Biochemist: The target is a glyoxalase from Gammaproteobacteria: MIEINGIAHLGIRIANFDRSIGFYRSLGFELTRDDPAEGVVVLSHPSGVVLNLLDSATSDNGNRNILMDEEQLYPGLTHIALQVADIVTAQREITALGLVITEGPVRFGDGSVSIFFRDPDRNVIELTQPQDNTI

The starting minibinder is: MSLEEKVEKFAKKPGLSVLYFYIDSIADALDEGDYEQMERFFAVLLKAGFTAEDVEELLREKGLEKYVKEFEEQARKFLAQ

The predicted pose of the binder on its target:
């Protein structure tokens, strides 16, 4: 049995390092490694979330998400979900950053509440408040 | 407060790369004709103490001077509201 102990990082192919670094730093990420020879920048959040920004893109596809901006609903990885303690505060802060909430707040069947927005390459980001599971 | 002092303050928190994200994003929004998005990003910089003239100078410093005239026009309309 393969014993998985967590997520190490998320890989994101990007069109512009400075733009993406600035965006994710506005969400509280910090640059922890810059390796231009490998074409990777590592951003780390105090929560333990790690992003590898990769410069291997050969086209930006007209600044469209090749999965989520299609009329057809193709299978694929659709988004990154980041957990927050308070969705109302998160929504206020995202709006204060000048970002557009593309969907939500939405309550799901498991009692969680989420908002959605886009990064500079139109990758979908979800912020989700889990149900307060008091016994 | 001078532009240099505003930039130094912003560089301490939240960071210089965040400032340049806003400057680049204003230019991108103008290039796409998305004036509502340009205004949302400009409003963030206004709250941080930057003026329209400060943003124009930052656009020039970033080699984005081709957007300065359009930015000035749209910023003037936004501020007149």
């Amino acid at each position: 049995m393969i014993e998985i102990n967590g997520i190490a990082h998320l890989g994101i192919r990007i069109a512009n390092f400075d733009r993406s670094i600035g965006f994710y730093r506005s969400l509280g990420f910090e640059l922890t490694r810059d390796d231009p020879a490998e074409g990777v920048v590592v951003l780390s959040h105090p929560s333990g979330v790690v992003l590898n920004l990769l410069d291997s893109a050969t086209s930006d596809n007209g600044n469209r998400n090749i999965l989520m901006d299609e009329e057809q609903l193709y299978p694929g990885l659709t988004h990154i979900a980041l957990q927050v303690a308070d969705i109302v505060t998160a929504q206020r802060e995202i709006t204060a950053l000048g970002l557009v909430i593309t969907e939500g707040p939405v309550r799901f069947g498991d009692g969680s509440v989420s908002i959605f927005f886009r990064d500079p390459d139109r990758n979908v980001i979800e912020l989700t408040q889990p149900q307060d599971n008091t016994i | 407060m001078s532009l240099e002092e505003k930039v130094e303050k912003f560089a301490k928190k939240p960071g210089l790369s965040v400032l340049y994200f806003y400057i680049d994003s204003i230019a991108d929004a103008l290039d796409e004709g998305d004036y509502e998005q340009m205004e949302r990003f400009f409003a963030v910089l206004l709250k941080a103490g930057f003026t329209a003239e400060d943003v124009e100078e930052l656009l020039r410093e970033k080699g984005l001077e081709k957007y300065v005239k359009e930015f000035e026009e749209q910023a003037r309309k936004f501020l007149a509201q």

Where do they meet?

Structural biologist: The site spans the target's helical stretch from D18 to S26, its A96 to V100 segment, and loop residues including N63. Binder helix 2 lays V18 and F21 against the first stretch, while its Y22 hydrogen-bonds to the backbone of target L97, D28 pairs with target R19, and E32 bonds to target N63. Helix 3 covers target L97 to V100 with Q37, R40, F41 and V44. All structures and outcomes here are computed, not measured.

Biochemist: Are the binder changes F21→K, Y22→F, D28→T and R40→A likely to reinforce the interaction?

Structural biologist: No, they likely undermine it badly. The mutant has no reliable pose. It puts a charge where a ring met target F23 and removes the groups that bonded to target L97 and R19, so several causes are plausible.

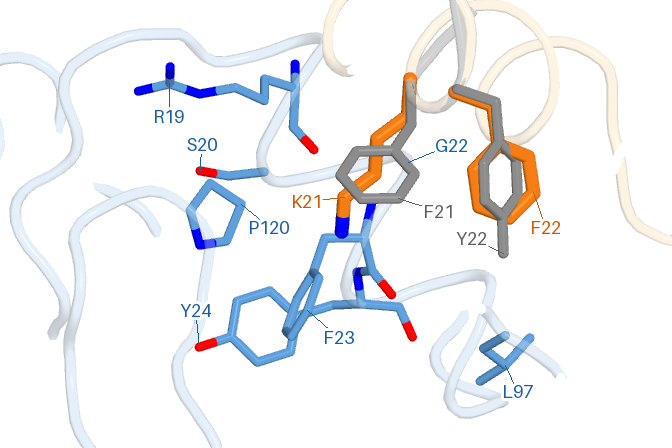
F21→K and Y22→F overlaid on the earlier pose near target R19, F23 and L97, with old side chains gray, new ones orange and target residues blue. These views use one predicted model apiece and draw its polar contacts as dashes; the text counts only contacts that most of the models share.

Biochemist: Are K12→E and E32→Q likely to hurt?

Structural biologist: No, they should help, and this mutant becomes the reference. Q32 keeps the hydrogen bond to target N63 and now also rests against it. Position 12 makes no lasting contact either way, but neither change can be credited alone.

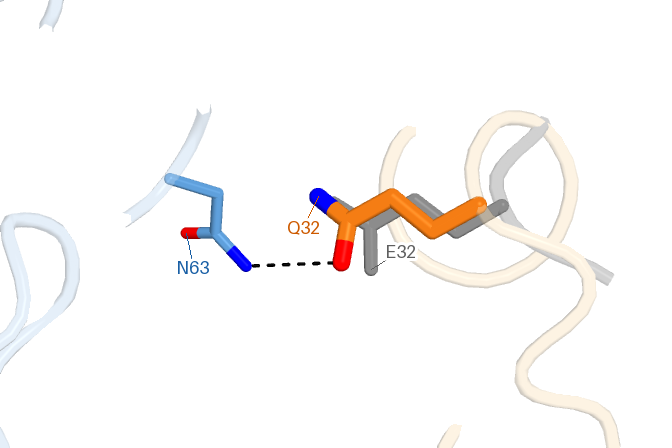
E32→Q beside target N63.

Biochemist: Would P14→E and S25→A help or hurt?

Structural biologist: Hurt, severely, by the prediction. No dependable pose emerges. Binder P14 only grazed target R25, and binder S25 only grazed target R19, so the contacts don't explain it.

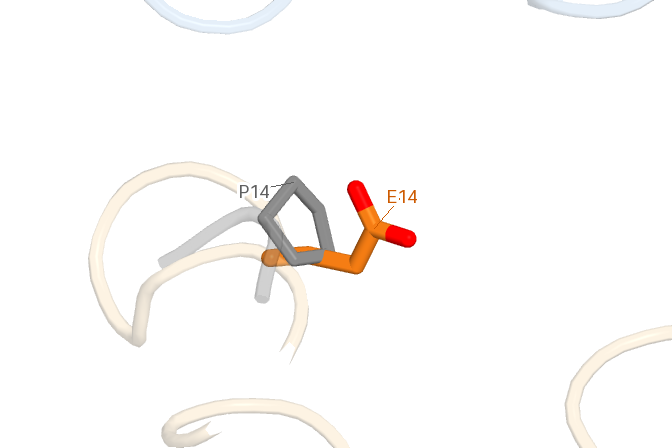
P14→E, with no target residue near enough to draw.

Biochemist: Is D24→Y likely to strengthen the interaction?

Structural biologist: Yes, likely so, and it is carried forward. The aspartate sat near another negative charge, target D18, whereas tyrosine lies against target N16, D18 and R19. It presumably replaces repulsion with packing. Nearby, target R25 trades a hydrogen bond with binder S17 for one with the P14 backbone.

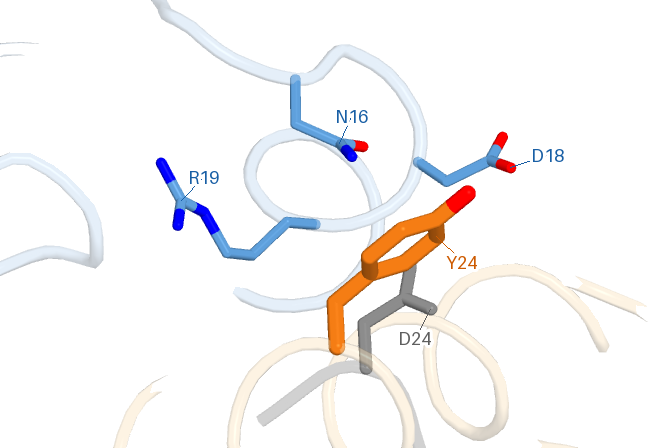
D24→Y beside target N16, D18 and R19.

Biochemist: Should S2→E, P14→Y, F21→W and A29→L weaken it?

Structural biologist: No, they should improve it, giving a new reference. Like phenylalanine, W21 covers target R19, G22 and F23, but the larger ring exchanges target P120 for S26, L97 and L99. Position 14 loses its backbone bond, some neighboring packing goes, and positions 2 and 29 make no steady contact. Tryptophan is a plausible contributor, though this mutant doesn't isolate it.

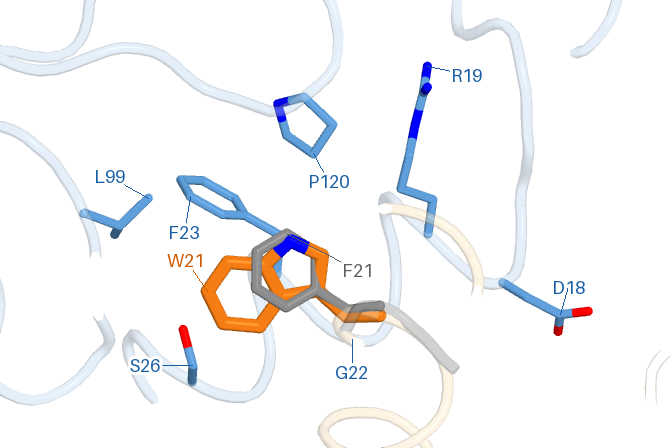
F21→W among target R19, G22, F23, S26, L99 and P120.

Biochemist: Would Y14→K and Q32→A help or hurt?

Structural biologist: Neither, really, in the prediction, so the reference stays. Lysine skims target R25 as tyrosine did. Alanine gives up the contact with target N63, suggesting that this hydrogen bond is worth little.

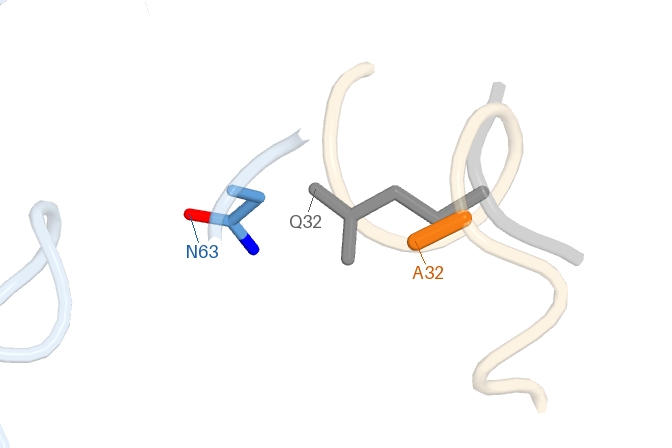
Q32→A near target N63.

Biochemist: Are E2→S, W21→F, Q32→E and Q74→R likely to reinforce binding?

Structural biologist: No, they likely weaken it greatly. F21 retreats from target S26, L97 and L99 and returns to P120. E32 preserves the contacts with target N63, and positions 2 and 74 have no steady partner, so the clearest structural loss is at 21.

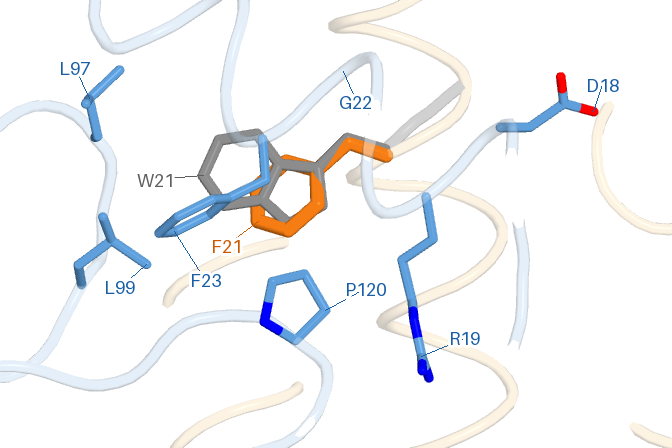
W21→F near target F23, L97, L99 and P120.

Biochemist: Is W21→F alone likely to hurt?

Structural biologist: Yes, it likely does, though less than the previous mutant. The same contacts disappear, which suggests that tryptophan's value lies in spanning both target F23 and the leucines L97 and L99. The contacts don't account for the previous mutant's extra drop.

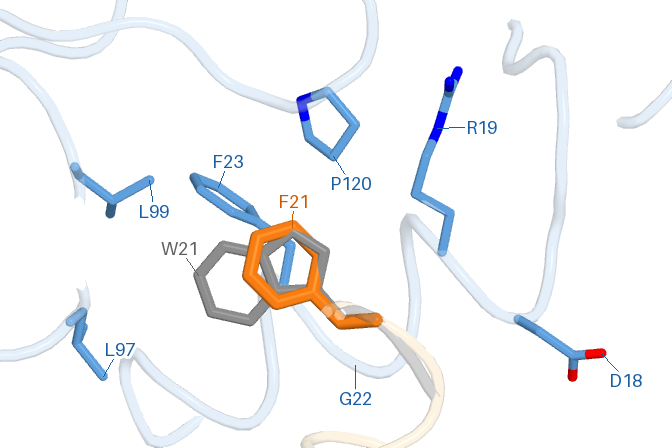
W21→F alone, beside target G22, F23, L97 and L99.

Biochemist: Would V18→I and F41→Y help or hurt?

Structural biologist: They are predicted to hurt a great deal. Yet I18 still meets target R25 and S26, Y41 still meets target G98 and L99, and some packing is gained elsewhere. The extra methyl or hydroxyl may fit poorly, but the contacts show no cause.

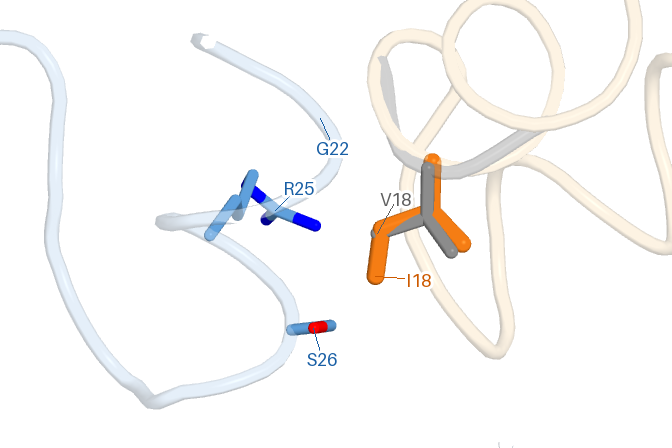
V18→I beside target G22, R25 and S26.

Biochemist: Are V18→S, Y20→H, Y24→V and Q32→N likely to strengthen binding?

Structural biologist: No, a steep decline is expected. Serine loses valine's hold on target R25 and S26, V24 no longer reaches target D18, and N32 drops the bond to target N63. Binder H20 and K62 engage target D18, and S17 bonds to target R25, but these gains apparently cannot offset the smaller side chains.

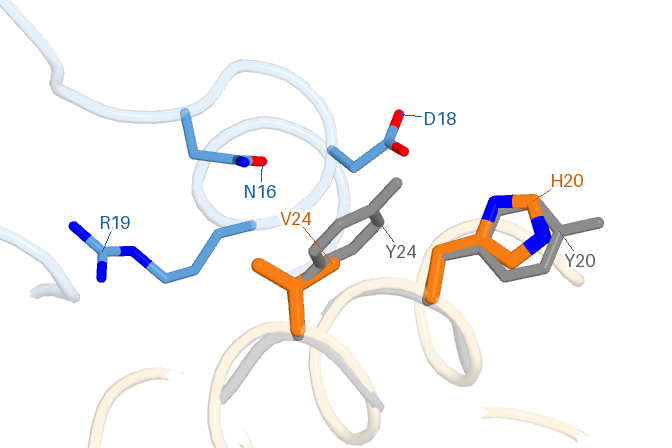
Y24→V and Y20→H near target N16, D18 and R19.

Biochemist: Should E2→S, W21→F, D31→E and R76→K do harm?

Structural biologist: Yes, the prediction is worse. Position 21 again lets go of target S26, L97 and L99, while the others have no stable target contact. The decline resembles that of W21→F alone, which could explain it.

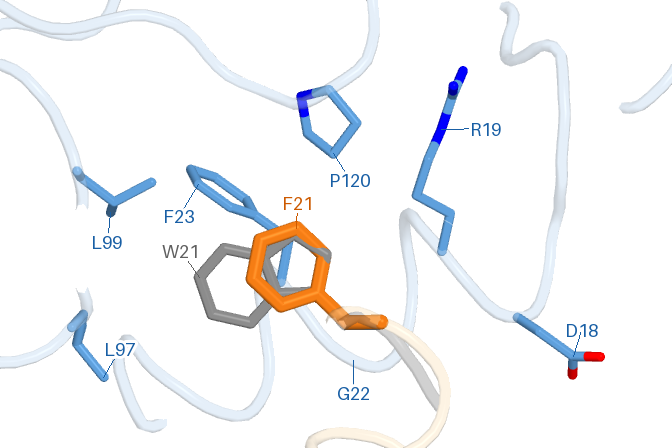
W21→F with target R19, F23, L97 and L99.

Biochemist: Would Y22→W and Y24→K help or hurt?

Structural biologist: Hurt heavily, in the model, leaving no trustworthy pose. Tryptophan lacks the hydroxyl that suits the backbone of target L97. Lysine might complement target D18, but it sacrifices the ring and brings positive charge near target R19. Either change could be responsible.

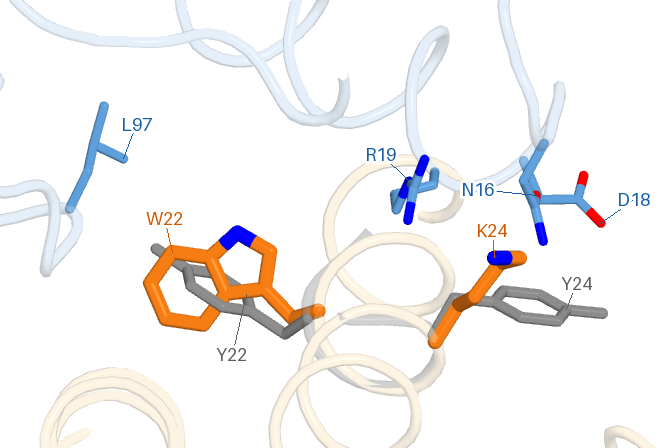
Y24→K and Y22→W overlaid on the earlier pose near target N16, D18, R19 and L97.

Biochemist: Are G15→F, S17→R, S25→I and D28→E likely to reinforce the interaction?

Structural biologist: No, they likely undermine it severely, and the pose becomes uncertain. Binder G15, S17 and S25 were small residues lightly brushing the target helix, so bulk may crowd it. Glutamate keeps the charge for target R19 but alters the reach.

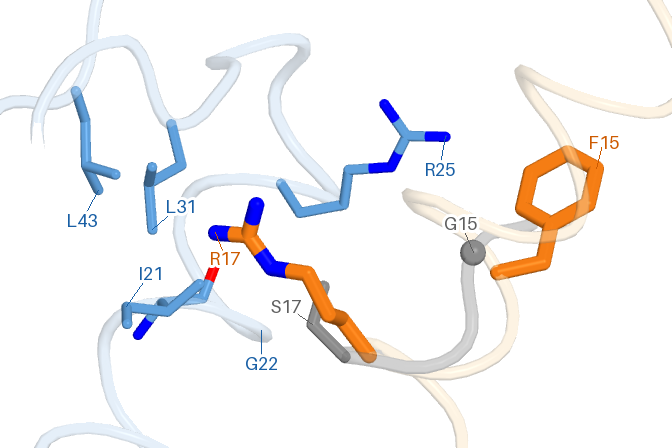
S17→R and G15→F overlaid on the earlier pose near target I21, G22 and R25.

Biochemist: Is Q32→S likely to hurt?

Structural biologist: No, the interaction probably stays the same, and the reference is kept. Serine has no steady contact with target N63. As with alanine, that bond looks dispensable, perhaps because water can satisfy these polar groups equally well.

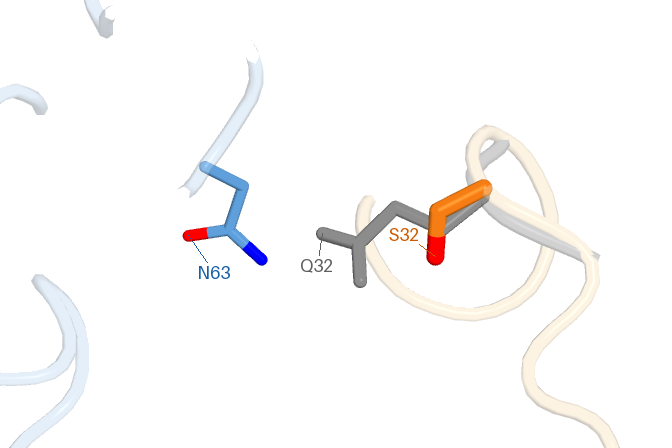
Q32→S near target N63.

Biochemist: Would Y22→D, Q37→K, R40→Q and V44→P help or hurt?

Structural biologist: They should hurt greatly. No convincing pose remains. They replace the residues that bonded to the backbone of target L97 and G98 and lay against V100. Proline may also distort binder helix 3.

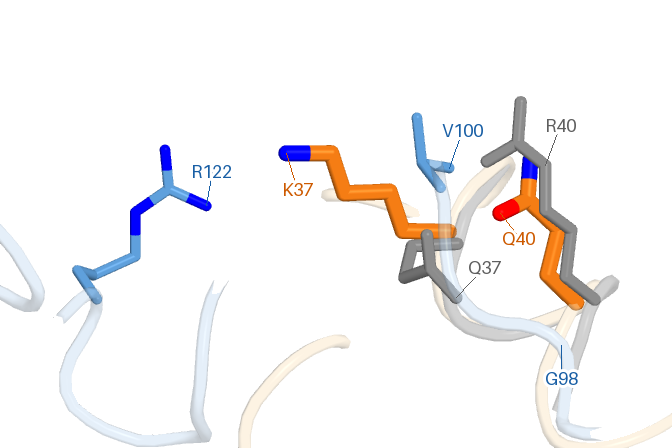
Q37→K and R40→Q overlaid on the earlier pose near target G98, V100 and R122.

Biochemist: Are V18→Q, Y24→H, Q32→L and F41→L likely to strengthen binding?

Structural biologist: No, predicted binding falls sharply, without a settled pose. Position 18 turns polar, and the rings that covered target D18 and L99 give way to smaller side chains. Position 32 has tolerated substitution, making it a weaker suspect.

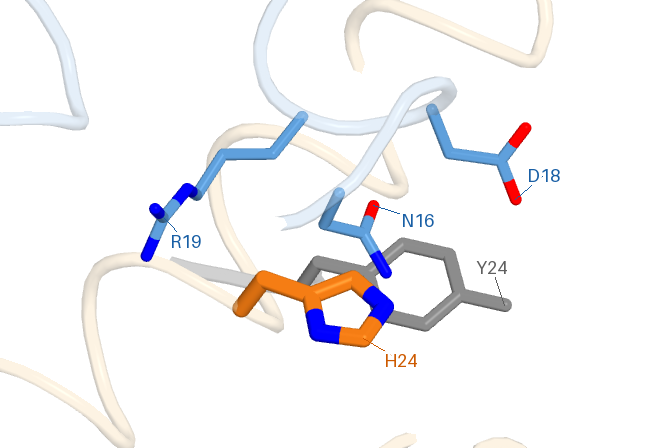
Y24→H near target N16, D18 and R19.

Biochemist: Should Y14→F, G15→V, S17→T and W21→M weaken it?

Structural biologist: Yes, they are expected to weaken it drastically. The mutant cannot be placed reliably. Methionine is hydrophobic but lacks the broad, flat face that spanned target F23 and L99, and branching at binder 15 and 17 may add crowding.

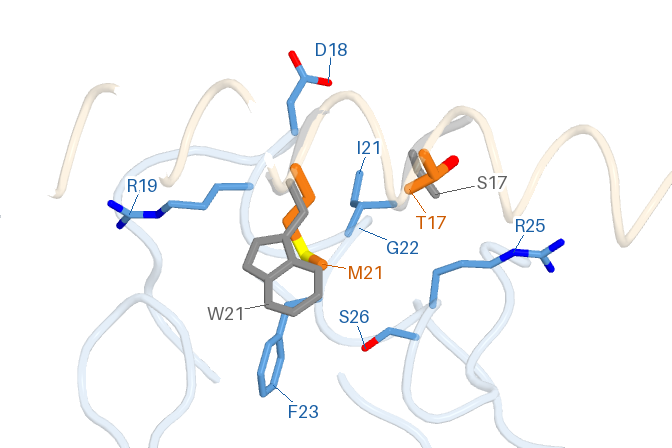
W21→M and S17→T overlaid on the earlier pose near target R19, G22, F23 and R25.

Biochemist: Would F41→I and V44→I help or hurt?

Structural biologist: Hurt badly, as modelled. I41 keeps target G98 but loses L99, while I44 makes the same glancing contacts as valine. Binder V18 also leaves target R25 and S26, and W21 leaves target L97. Despite new contacts with target D18 and V100, the central packing seems to loosen.

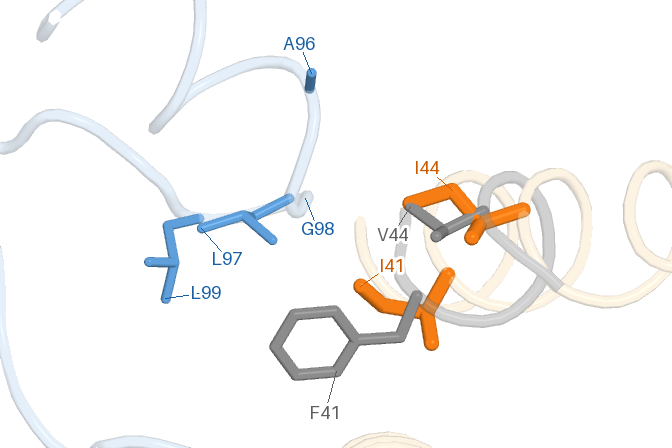
F41→I and V44→I along target A96 to L99.

Biochemist: Are W21→K and D28→E likely to reinforce the interaction?

Structural biologist: No, they likely undermine it severely, with no credible pose. Lysine would bring charge to a largely hydrophobic patch next to the positive target R19. The longer acid at 28 may contribute too.

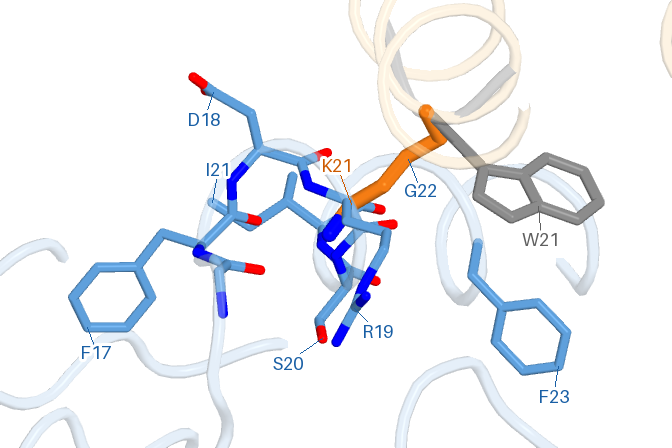
W21→K overlaid on the earlier pose near target R19, G22 and F23.

Biochemist: Which design comes out best?

Structural biologist: The reference carrying S2→E, K12→E, P14→Y, F21→W, D24→Y, A29→L and E32→Q. It is predicted to be far better than the start, with a confidently modelled interface: MELEEKVEKFAEKYGLSVLYWYIYSIADLLDQGDYEQMERFFAVLLKAGFTAEDVEELLREKGLEKYVKEFEEQARKFLAQ

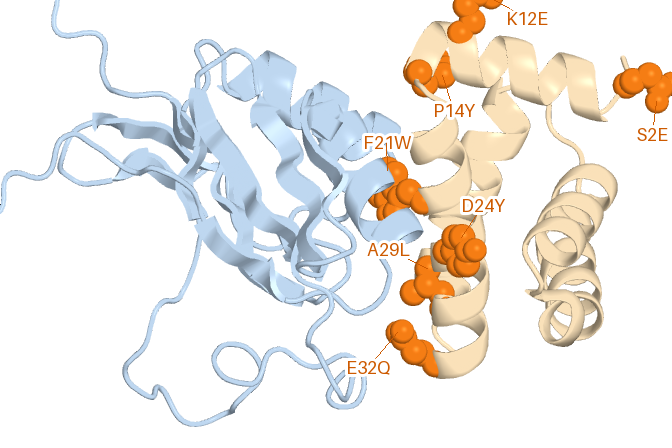
The final complex, with the target pale blue, the binder pale orange and changed side chains as orange spheres.

Biochemist: What does this target want from a binder?

Structural biologist: The predictions favor two aromatic residues on helix 2, each supported by a single change: tryptophan at 21, bridging target F23, L97 and L99, and tyrosine at 24, over target N16, D18 and R19.

They also favor keeping binder V18 against target R25 and S26, F41 against target L99, R40 against target V100, D28 paired with target R19, and Y22 and Q37 bonded to the target backbone. That evidence is weaker, since those positions changed only in combinations. Position 32 accepts glutamine, serine or alanine.

The predictions argue against a smaller ring at 21 or an acid at 24 and, more tentatively, against charge at 21, bulk at 15, 17 and 25, or proline in helix 3.